The target was a retrotransposon gag domain-containing protein from Thelohanellus kitauei. Its binding site lay toward the C-terminus, along a helical surface and the extended segment that follows it.

Target sequence: MLMESMTQLFSNANHVPAFEHFDPAKEEFGSYHKRLEHHFSSHGIIHEVDKKSRMLSWVGSATFSLLEKLLPKLHSEGTYEDLIKALSDFYGKAIHYIHARVEFNRCCLKPSQTYREWVAELRAIAKRCRFVCPNSSCQCSLVDENIRDAIIIRSPHRDIQAALLQKKAPTFEQALSIAEVMVITSRTINVIENEEPVLQVNKLDPKDSPNG

The starting design was a two-helix minibinder of 93 residues: MSKKKSDEKQLAALLEQVQEFLEQAQHFLERRKERLAELREESEEAEEAGDEEAQEEIEEFEERLLRYFSDRGKFFVKKLRELQAAVREFAKS

A model of the two together, with the target as the first chain:
């Protein structure tokens, strides 16, 4: 008797059709929220508690799990407005960090730039990239990993790339130190070999000043 | 101490070795430049004075000095290439 009454109550809820789940791959959350509000309005759903319950049942398991992580007290203290704000903030910030990641990936070593200067430029961009560990106990160690990978992948010096690719899982500090040392060493070899003084046959020239 | 921390110390020691030798090579380059500039000044003075005997002596000494710097340069290049190879091989050990 009571179980049938409960079933009939759930059956009566069918005069408000279910709304589709949110798929962040297919639309912006702002657009989903506007469509959801039209659905509420067209079916006379105006109370915030009712909106909260229906949104949570319709939004899909992936978004529900995200909301529980964003709002630990979702069920006890969370309001419908809290759900909207949490998702709007989360997906809005995601767009900004994507633009920063594009900028990061386009940043290459310039002809007059040292590796340390390039790293400083990459690190400045990385502040906006959300290179964060998915584990909540992790800190920003992924920034160094991303800069290390940039050096290895985008260095214009093939001999440095080869040296770094031989090292299994080099640290950022190792990659930077190796790159700097190898560039300086190669330049010094080039100066010794290719700027070697030559004999003068029969004239006085402006002096080259060797260290003697 | 952990293997990762020990590897960091070993790499740091190797890179410091390379840096110290680079300083020696840079000092060699400075000395080469300074010494040849001094010899070129002596050559200019001998030419201006019309001192043909001094000009010949300076030319002979210049040839020996350039040979000495060439030999020293080859030594530095060989050592620097050996150190680069050591850095490359560190990842394999």
């Amino acid at each position: 008797m009571l179980m049938e009454s409960m079933t009939q109550l759930f059956s009566n809820a069918n005069h408000v059709p279910a709304f589709e789940h949110f798929d962040p791959a297919k639309e912006e959350f702002g657009s989903y929220h506007k469509r959801l509000e039209h659905h509420f309005s067209s079916h006379g759903i105006i109370h915030e508690v009712d909106k909260k319950s229906r949104m949570l049942s319709w939004v899909g398991s992936a978004t529900f799990s995200l909301l529980e992580k964003l709002l630990p007290k979702l069920h006890s203290e969370g309001t419908y407005e809290d759900l909207i704000k949490a998702l709007s903030d989360f997906y809005g910030k995601a767009i900004h960090y994507i633009h920063a990641r594009v900028e990061f990936n386009r940043c290459c070593l310039k002809p007059s730039q040292t590796y340390r200067e390039w790293v400083a430029e990459l690190r400045a961009i990385a502040k906006r990239c959300r290179f964060v560990c998915p584990n909540s106990s992790c800190q920003c160690s992924l920034v160094d990993e991303n800069i290390r990978d940039a050096i290895i992948i985008r260095s214009p010096h093939r001999d440095i790339q080869a040296a770094l690719l031989q090292k299994k899982a080099p640290t950022f500090e190792q990659a930077l130190s190796i790159a700097e040392v190898m560039v300086i060493t190669s330049r010094t070899i080039n100066v010794i070999e290719n700027e070697e003084p030559v004999l003068q046959v029969n004239k006085l020239d402006p002096k080259d000043s060797p260290n003697g | 101490m952990s293997k990762k921390k020990s590897d960091e110390k070993q790499l740091a020691a190797l890179l410091e070795q390379v840096q110290e030798f680079l300083e020696q090579a840079q000092h060699f380059l400075e000395r080469r430049k300074e010494r040849l500039a001094e010899l070129r000044e002596e050559s200019e003075e001998a030419e201006e004075a019309g001192d043909e005997e001094a000009q010949e002596e300076i030319e002979e000494f210049e040839e020996r000095l350039l040979r000495y710097f060439s030999d020293r340069g080859k030594f530095f290049v060989k050592k620097l290439r050996e150190l680069q190879a050591a850095v490359r091989e560190f990842a394999k050990s």

All structures and outcomes were computed rather than measured, with each effect judged by comparing modelled interfaces. Every variant was built from the best design so far, the incumbent, and its replacements were carried forward only if it did better. Below, residues numbered above 100 belong to the target and all others to the binder.

Carrying glutamate 34 to aspartate and arginine 88 to lysine, the binder was predicted to bind like the starting design. Position 34 had no steady contact with the target. Lys88 still lay against Met182 but lacked arginine's salt bridge to Asp159, and the pose shifted, apparently at little cost.

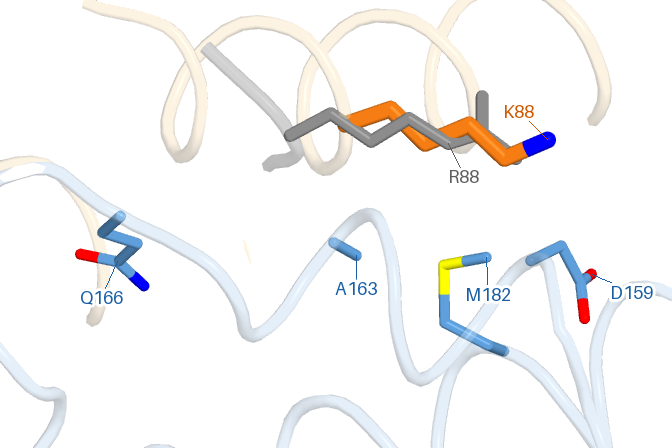
Arginine 88 (gray) to lysine (orange), with target residues including Asp159 and Met182 in blue. Dashes in these pictures mark polar contacts in a single prediction; the description keeps to bonds found in a majority of the models.

As far as predicted binding went, glutamate 30 to alanine with glutamate 44 to alanine was neutral. Neither first-helix position engaged the target before or after. Elsewhere, Arg40 gained a hydrogen bond to the Val198 backbone without evident benefit.

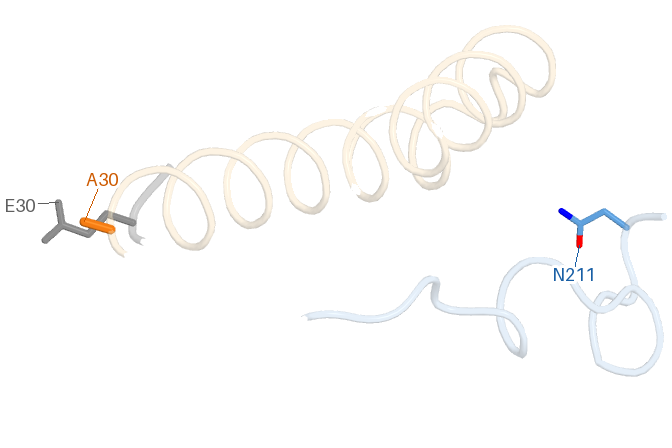
Glutamate 30 to alanine, shown with target Asn211.

Changing glutamine 19 to arginine and leucine 22 to valine increased the modelled affinity, and this variant became the incumbent. Where glutamine had made no lasting contact, Arg19 met Val181 and formed a salt bridge with Glu180, although it also approached the like-charged Arg116. The smaller Val22 kept Ile184 and Thr185 but released Thr188. The pose shifted, and either replacement could have been responsible.

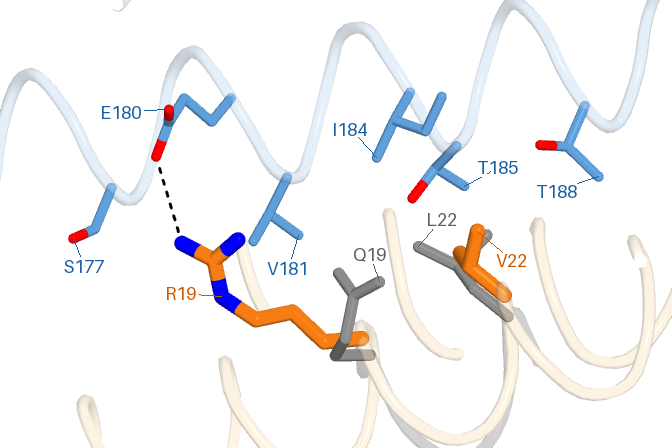
Glutamine 19 to arginine and leucine 22 to valine, with target Glu180, Val181, Ile184, Thr185 and Thr188.

With valine 22 to isoleucine and valine 77 to arginine, the binder was expected to bind worse than the incumbent. Ile22 preserved valine's contacts. On the second helix, Arg77 gained a salt bridge to Glu196 but lost Ile189, suggesting that an ion pair was a poor exchange for compact hydrophobic packing.

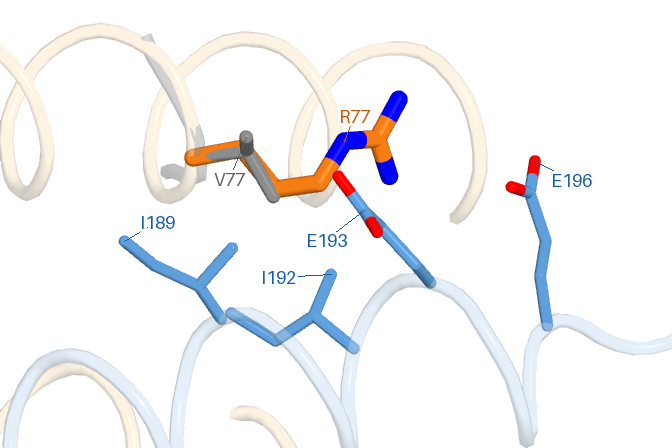
Valine 77 to arginine, with target Ile189, Ile192, Glu193 and Glu196.

For computed binding, leucine 15 to asparagine with lysine 92 to leucine was neutral. Asn15 traded packing against Ser177 and Val181 for a hydrogen bond to Ser177, while position 92 stayed on Gln166. Arg19 lost its contacts, but a new salt bridge between Asp7 and Lys167 may have compensated.

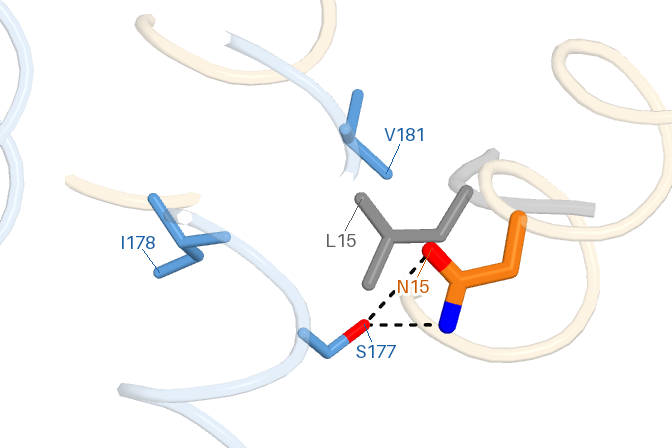
Leucine 15 to asparagine, with target Ser177, Ile178 and Val181.

Within the second helix, changing glutamate 59 to leucine and arginine 64 to lysine raised the predicted affinity, and both were kept. Unlike the glutamate, Leu59 reached Leu204, and nearby Glu62 settled against Leu199. Position 64 remained out of contact, so added nonpolar packing at this end of the site was the likelier cause.

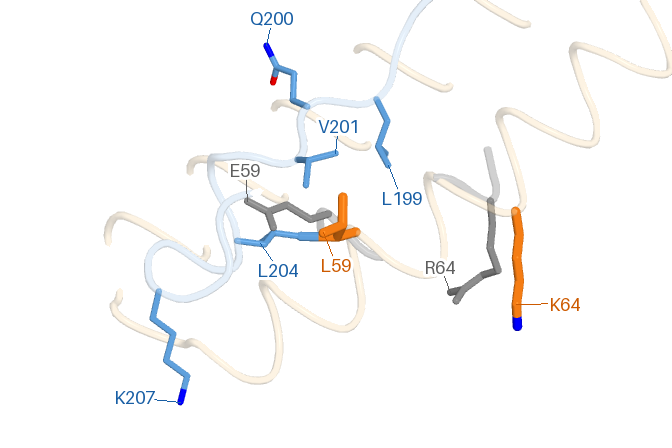
Glutamate 59 to leucine and arginine 64 to lysine, with target Leu199 and Leu204.

Carrying arginine 32 to glutamine and arginine 40 to glutamine, the binder was predicted to bind more weakly. These first-helix arginines had donated hydrogen bonds to the target loop's backbone, at Glu195 and Val198 respectively. Gln32 still rested on Pro197 and Gln40 grazed Gln200, but both bonds were gone, plausibly because glutamine lacked the reach.

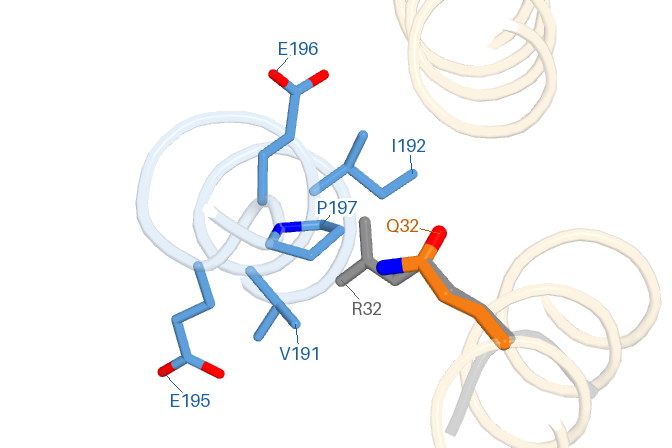
Arginine 32 to glutamine, with target Glu195 and Pro197.

In terms of modelled binding, glutamate 44 to methionine with arginine 81 to leucine made no clear difference. Position 44 again stayed clear of the target. Leu81 retained the packing against Ile189 while giving up the salt bridge to Glu193, which therefore seemed dispensable.

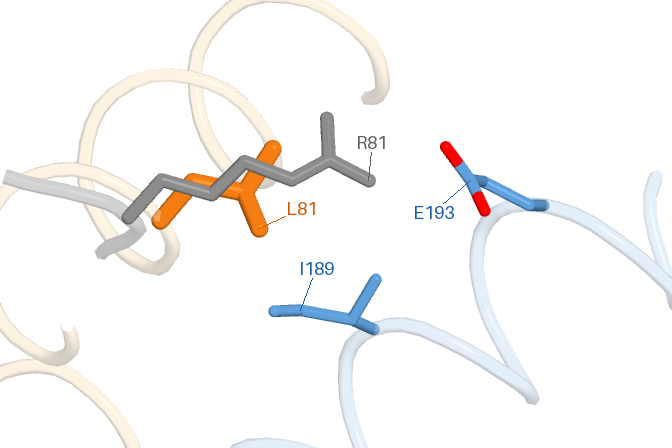
Arginine 81 to leucine, with target Ile189 and Glu193.

Changing arginine 88 to leucine and alanine 91 to serine left the expected affinity about the same. Leu88 surrendered the Asp159 salt bridge but touched Ala163 as well as Met182. Ser91 stayed on Ala163 and lost a backbone hydrogen bond with Lys167. New packing may have balanced the polar losses.

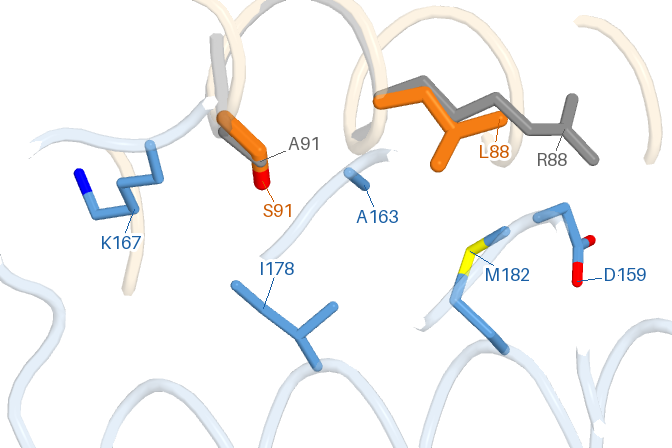
Arginine 88 to leucine and alanine 91 to serine, with target Asp159, Ala163, Lys167 and Met182.

A variant combining glutamate 62 to alanine, glutamine 84 to asparagine and lysine 92 to arginine was computed to bind worse. Ala62 still met Leu199, and Arg92 added a hydrogen bond to Gln166. Suspicion fell on Asn84, which, one methylene shorter than glutamine, no longer bonded to Ser186 or the Met182 backbone.

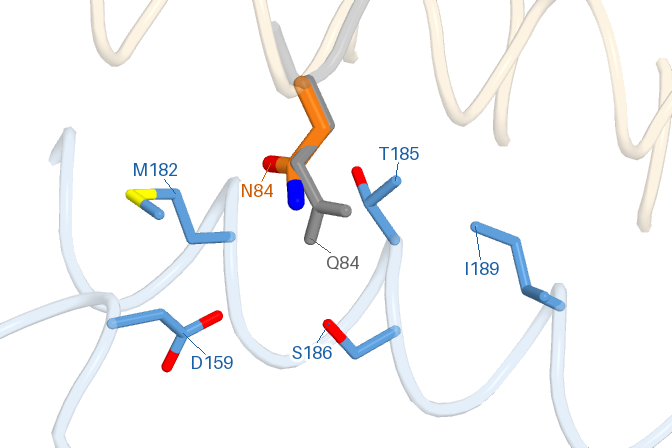
Glutamine 84 to asparagine, with target Met182, Thr185 and Ser186.

As far as predicted binding went, leucine 66 to isoleucine with valine 87 to threonine was detrimental. Ile66 held Pro197 and Leu199 and added Val198. Thr87 only brushed Ile178 and Met182, whereas valine had packed against the methionine, and Gln84 lost its backbone bond there. A hydroxyl may have suited this nonpolar patch poorly, though the branched isoleucine could also have strained the helix.

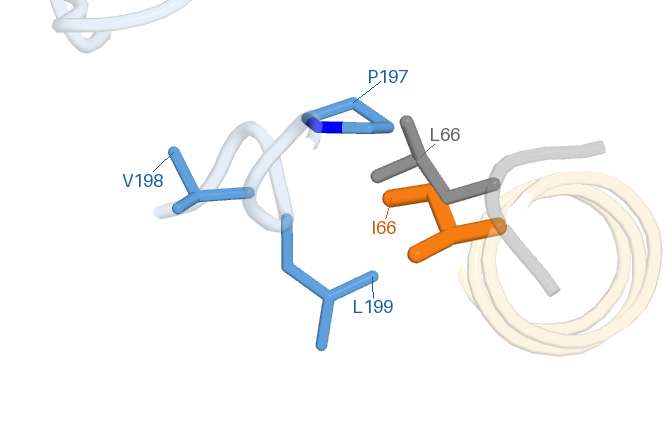
Leucine 66 to isoleucine, with target Pro197, Val198 and Leu199.

Changing alanine 25 to leucine and glutamate 56 to arginine sharply decreased the modelled affinity. Position 56 made no steady contact in either form. Ala25 had only skimmed Thr188 and Ile192; leucine pressed against both, while Leu15 lost Ile178, Arg19 lost Val181 and Val22 lost Thr185. The added bulk probably levered the first helix out of place.

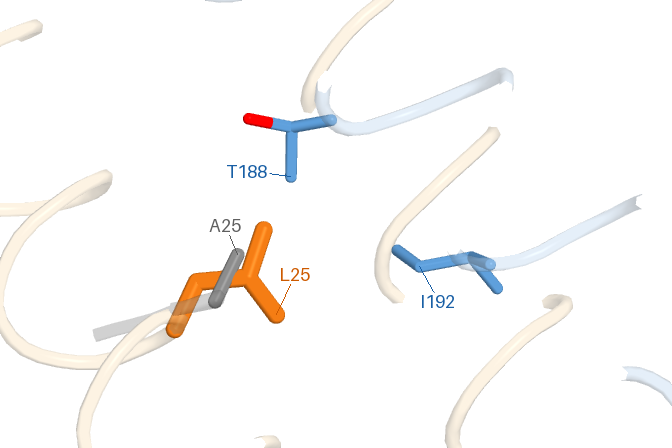
Alanine 25 to leucine, with target Thr188 and Ile192 and the old binder laid onto the new pose.

Bearing leucine 11 to glutamine and valine 77 to tryptophan, the binder was expected to bind less well. Gln11 left Gln174. Trp77 reached Leu199 and hydrogen-bonded to Glu193 but, like Arg77 earlier, abandoned Ile189. The pose shifted, and Arg32 and Leu36 came off Pro197. Position 77 appeared ill-suited to large side chains, although Gln11 may have shared the blame.

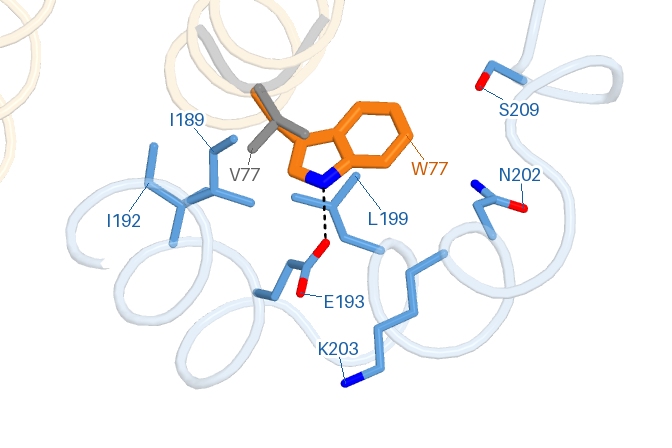
Valine 77 to tryptophan, with target Ile189, Ile192, Glu193 and Leu199 and the old binder superposed on the new pose.

For computed binding, phenylalanine 76 to methionine with valine 87 to leucine was neutral. Either residue at 76 only grazed Ile192. Leu87 loosened the contact with Met182, much as threonine had, so the loss of that packing alone was unlikely to explain the earlier decline.

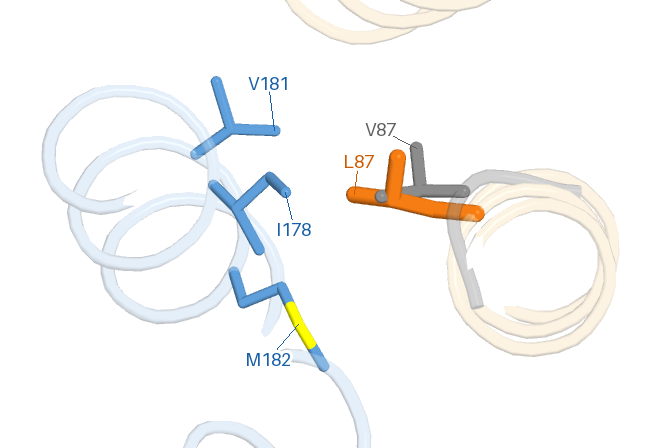
Valine 87 to leucine, with target Ile178, Val181 and Met182.

Together, leucine 15 to arginine, arginine 19 to glutamate and glutamine 84 to lysine did not appreciably alter the predicted affinity. Glu19 disengaged, while Arg15 kept Val181 and paired with Glu180. Lys84 preserved the Ser186 hydrogen bond and took over the Asp159 salt bridge from Arg88. Interactions seemed to have been redistributed with no net gain.

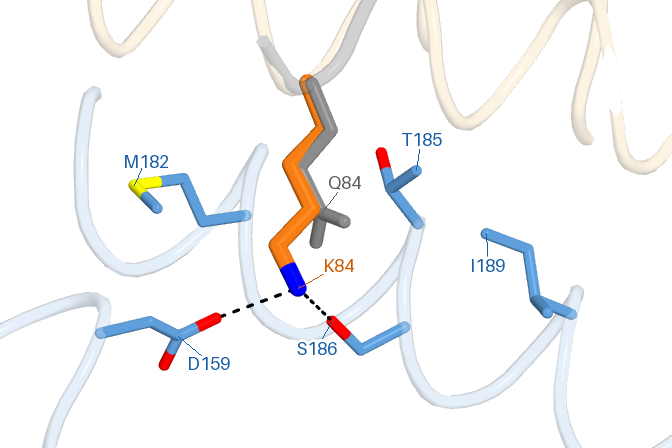
Glutamine 84 to lysine, with target Asp159, Met182, Thr185 and Ser186.

Carrying valine 18 to serine, glutamate 56 to arginine and phenylalanine 90 to tryptophan, the binder was predicted to bind better, and all three entered the incumbent. Ser18 largely withdrew from Val181, and Arg56 found no partner. Phe90 had lacked steady contact, but the larger indole lay against Lys167, Gln174 and Ile178. Leu11 and Val87 also closed on Ile178, and Asp7 paired with Lys167. Tryptophan was the most plausible contributor, though it was never tested alone.

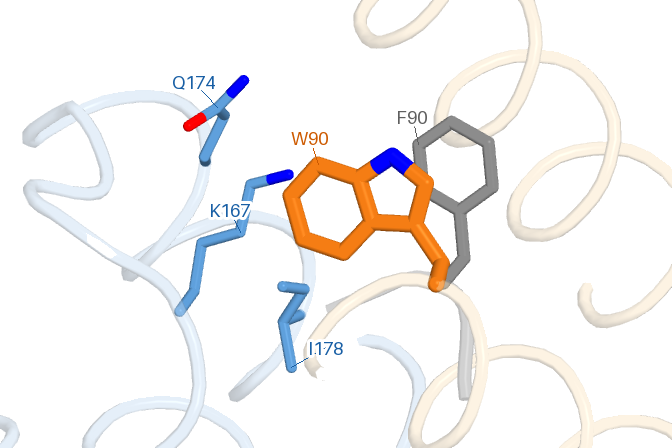
Phenylalanine 90 to tryptophan, with target Lys167, Gln174 and Ile178.

As for modelled binding, glutamate 62 to glutamine with leucine 66 to glycine was neutral. Their packing against Leu199 and Pro197 dwindled, Leu36 and Arg40 lost loop contacts, and Arg32 gained a salt bridge to Glu195. The contacts did not readily explain why so much loss was tolerated.

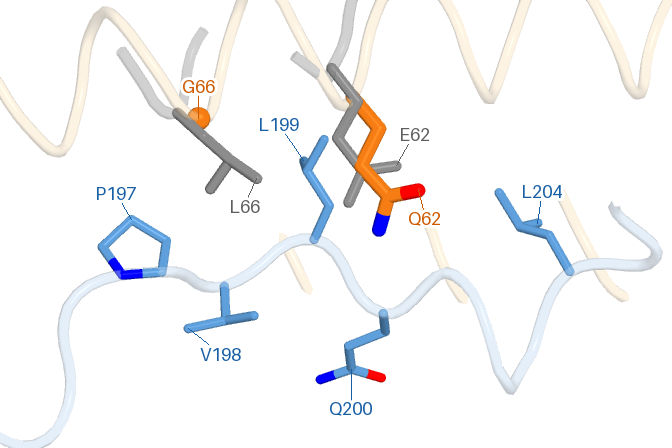
Glutamate 62 to glutamine and leucine 66 to glycine, with target Pro197, Val198 and Leu199.

Changing glutamine 84 to arginine and serine 93 to glutamine left the expected affinity essentially unchanged. Arg84 moved its packing from Thr185 to Met182 but, like lysine, still hydrogen-bonded to Ser186. The terminal residue made only glancing contact with Lys167 in either form.

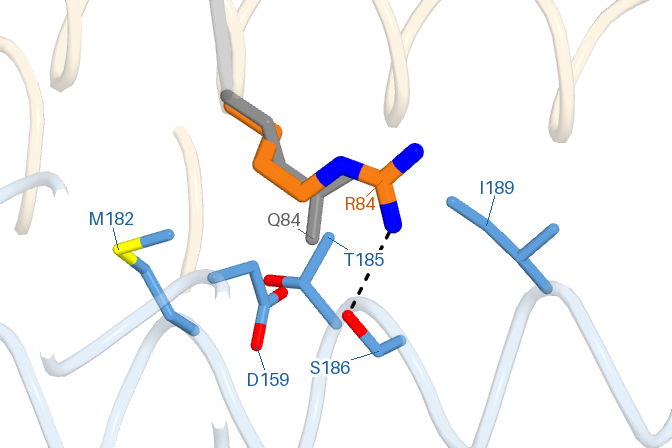
Glutamine 84 to arginine, with target Met182, Thr185 and Ser186.

The best design thus carried Ser18, Arg19, Val22, Arg56, Leu59, Lys64 and Trp90. It was predicted to bind far better than the starting design, with a confidently modelled interface.

Final sequence: MSKKKSDEKQLAALLEQSREFVEQAQHFLERRKERLAELREESEEAEEAGDEEAQREILEFEEKLLRYFSDRGKFFVKKLRELQAAVREWAKS

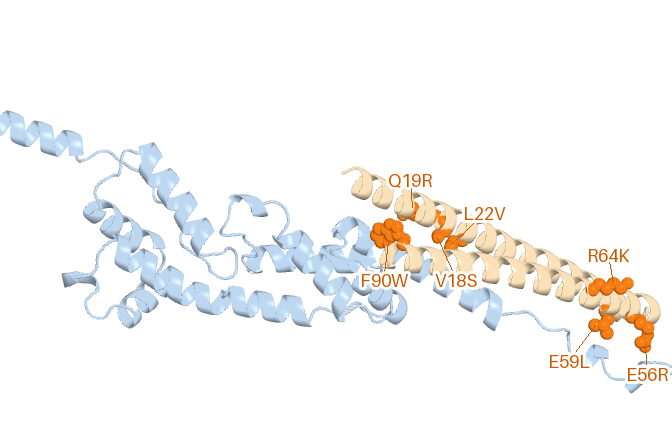
The final complex, with the target pale blue, the binder pale orange and side chains that differ from the start as orange spheres.

The predictions favored a binder that laid nonpolar side chains along the target helix from Ile178 to Ile192, using Leu11, Leu15, Val22, Leu29, Val77, Leu80 and Val87. Gains accompanied added packing at either end: a large aromatic at 90 beside Lys167 and Ile178, and a leucine at 59, which first met Leu204 and finally rested on Leu199. Arginine at 19 with valine at 22 was also favored, although the arginine's contacts proved replaceable. The preferred polar side chains were long hydrogen-bond donors, namely arginines at 32 and 40 for the loop backbone, and glutamine, lysine or arginine at 84 for Ser186. Salt bridges from 81 and 88 appeared optional.

Because replacements came in groups, these assignments remained inferences. On that footing, the predictions argued against shortening the donors at 32, 40 and 84, against polar residues at 11 and 87, and against bulk at 77 and especially at 25, where the two proteins seemed to leave room for little more than alanine.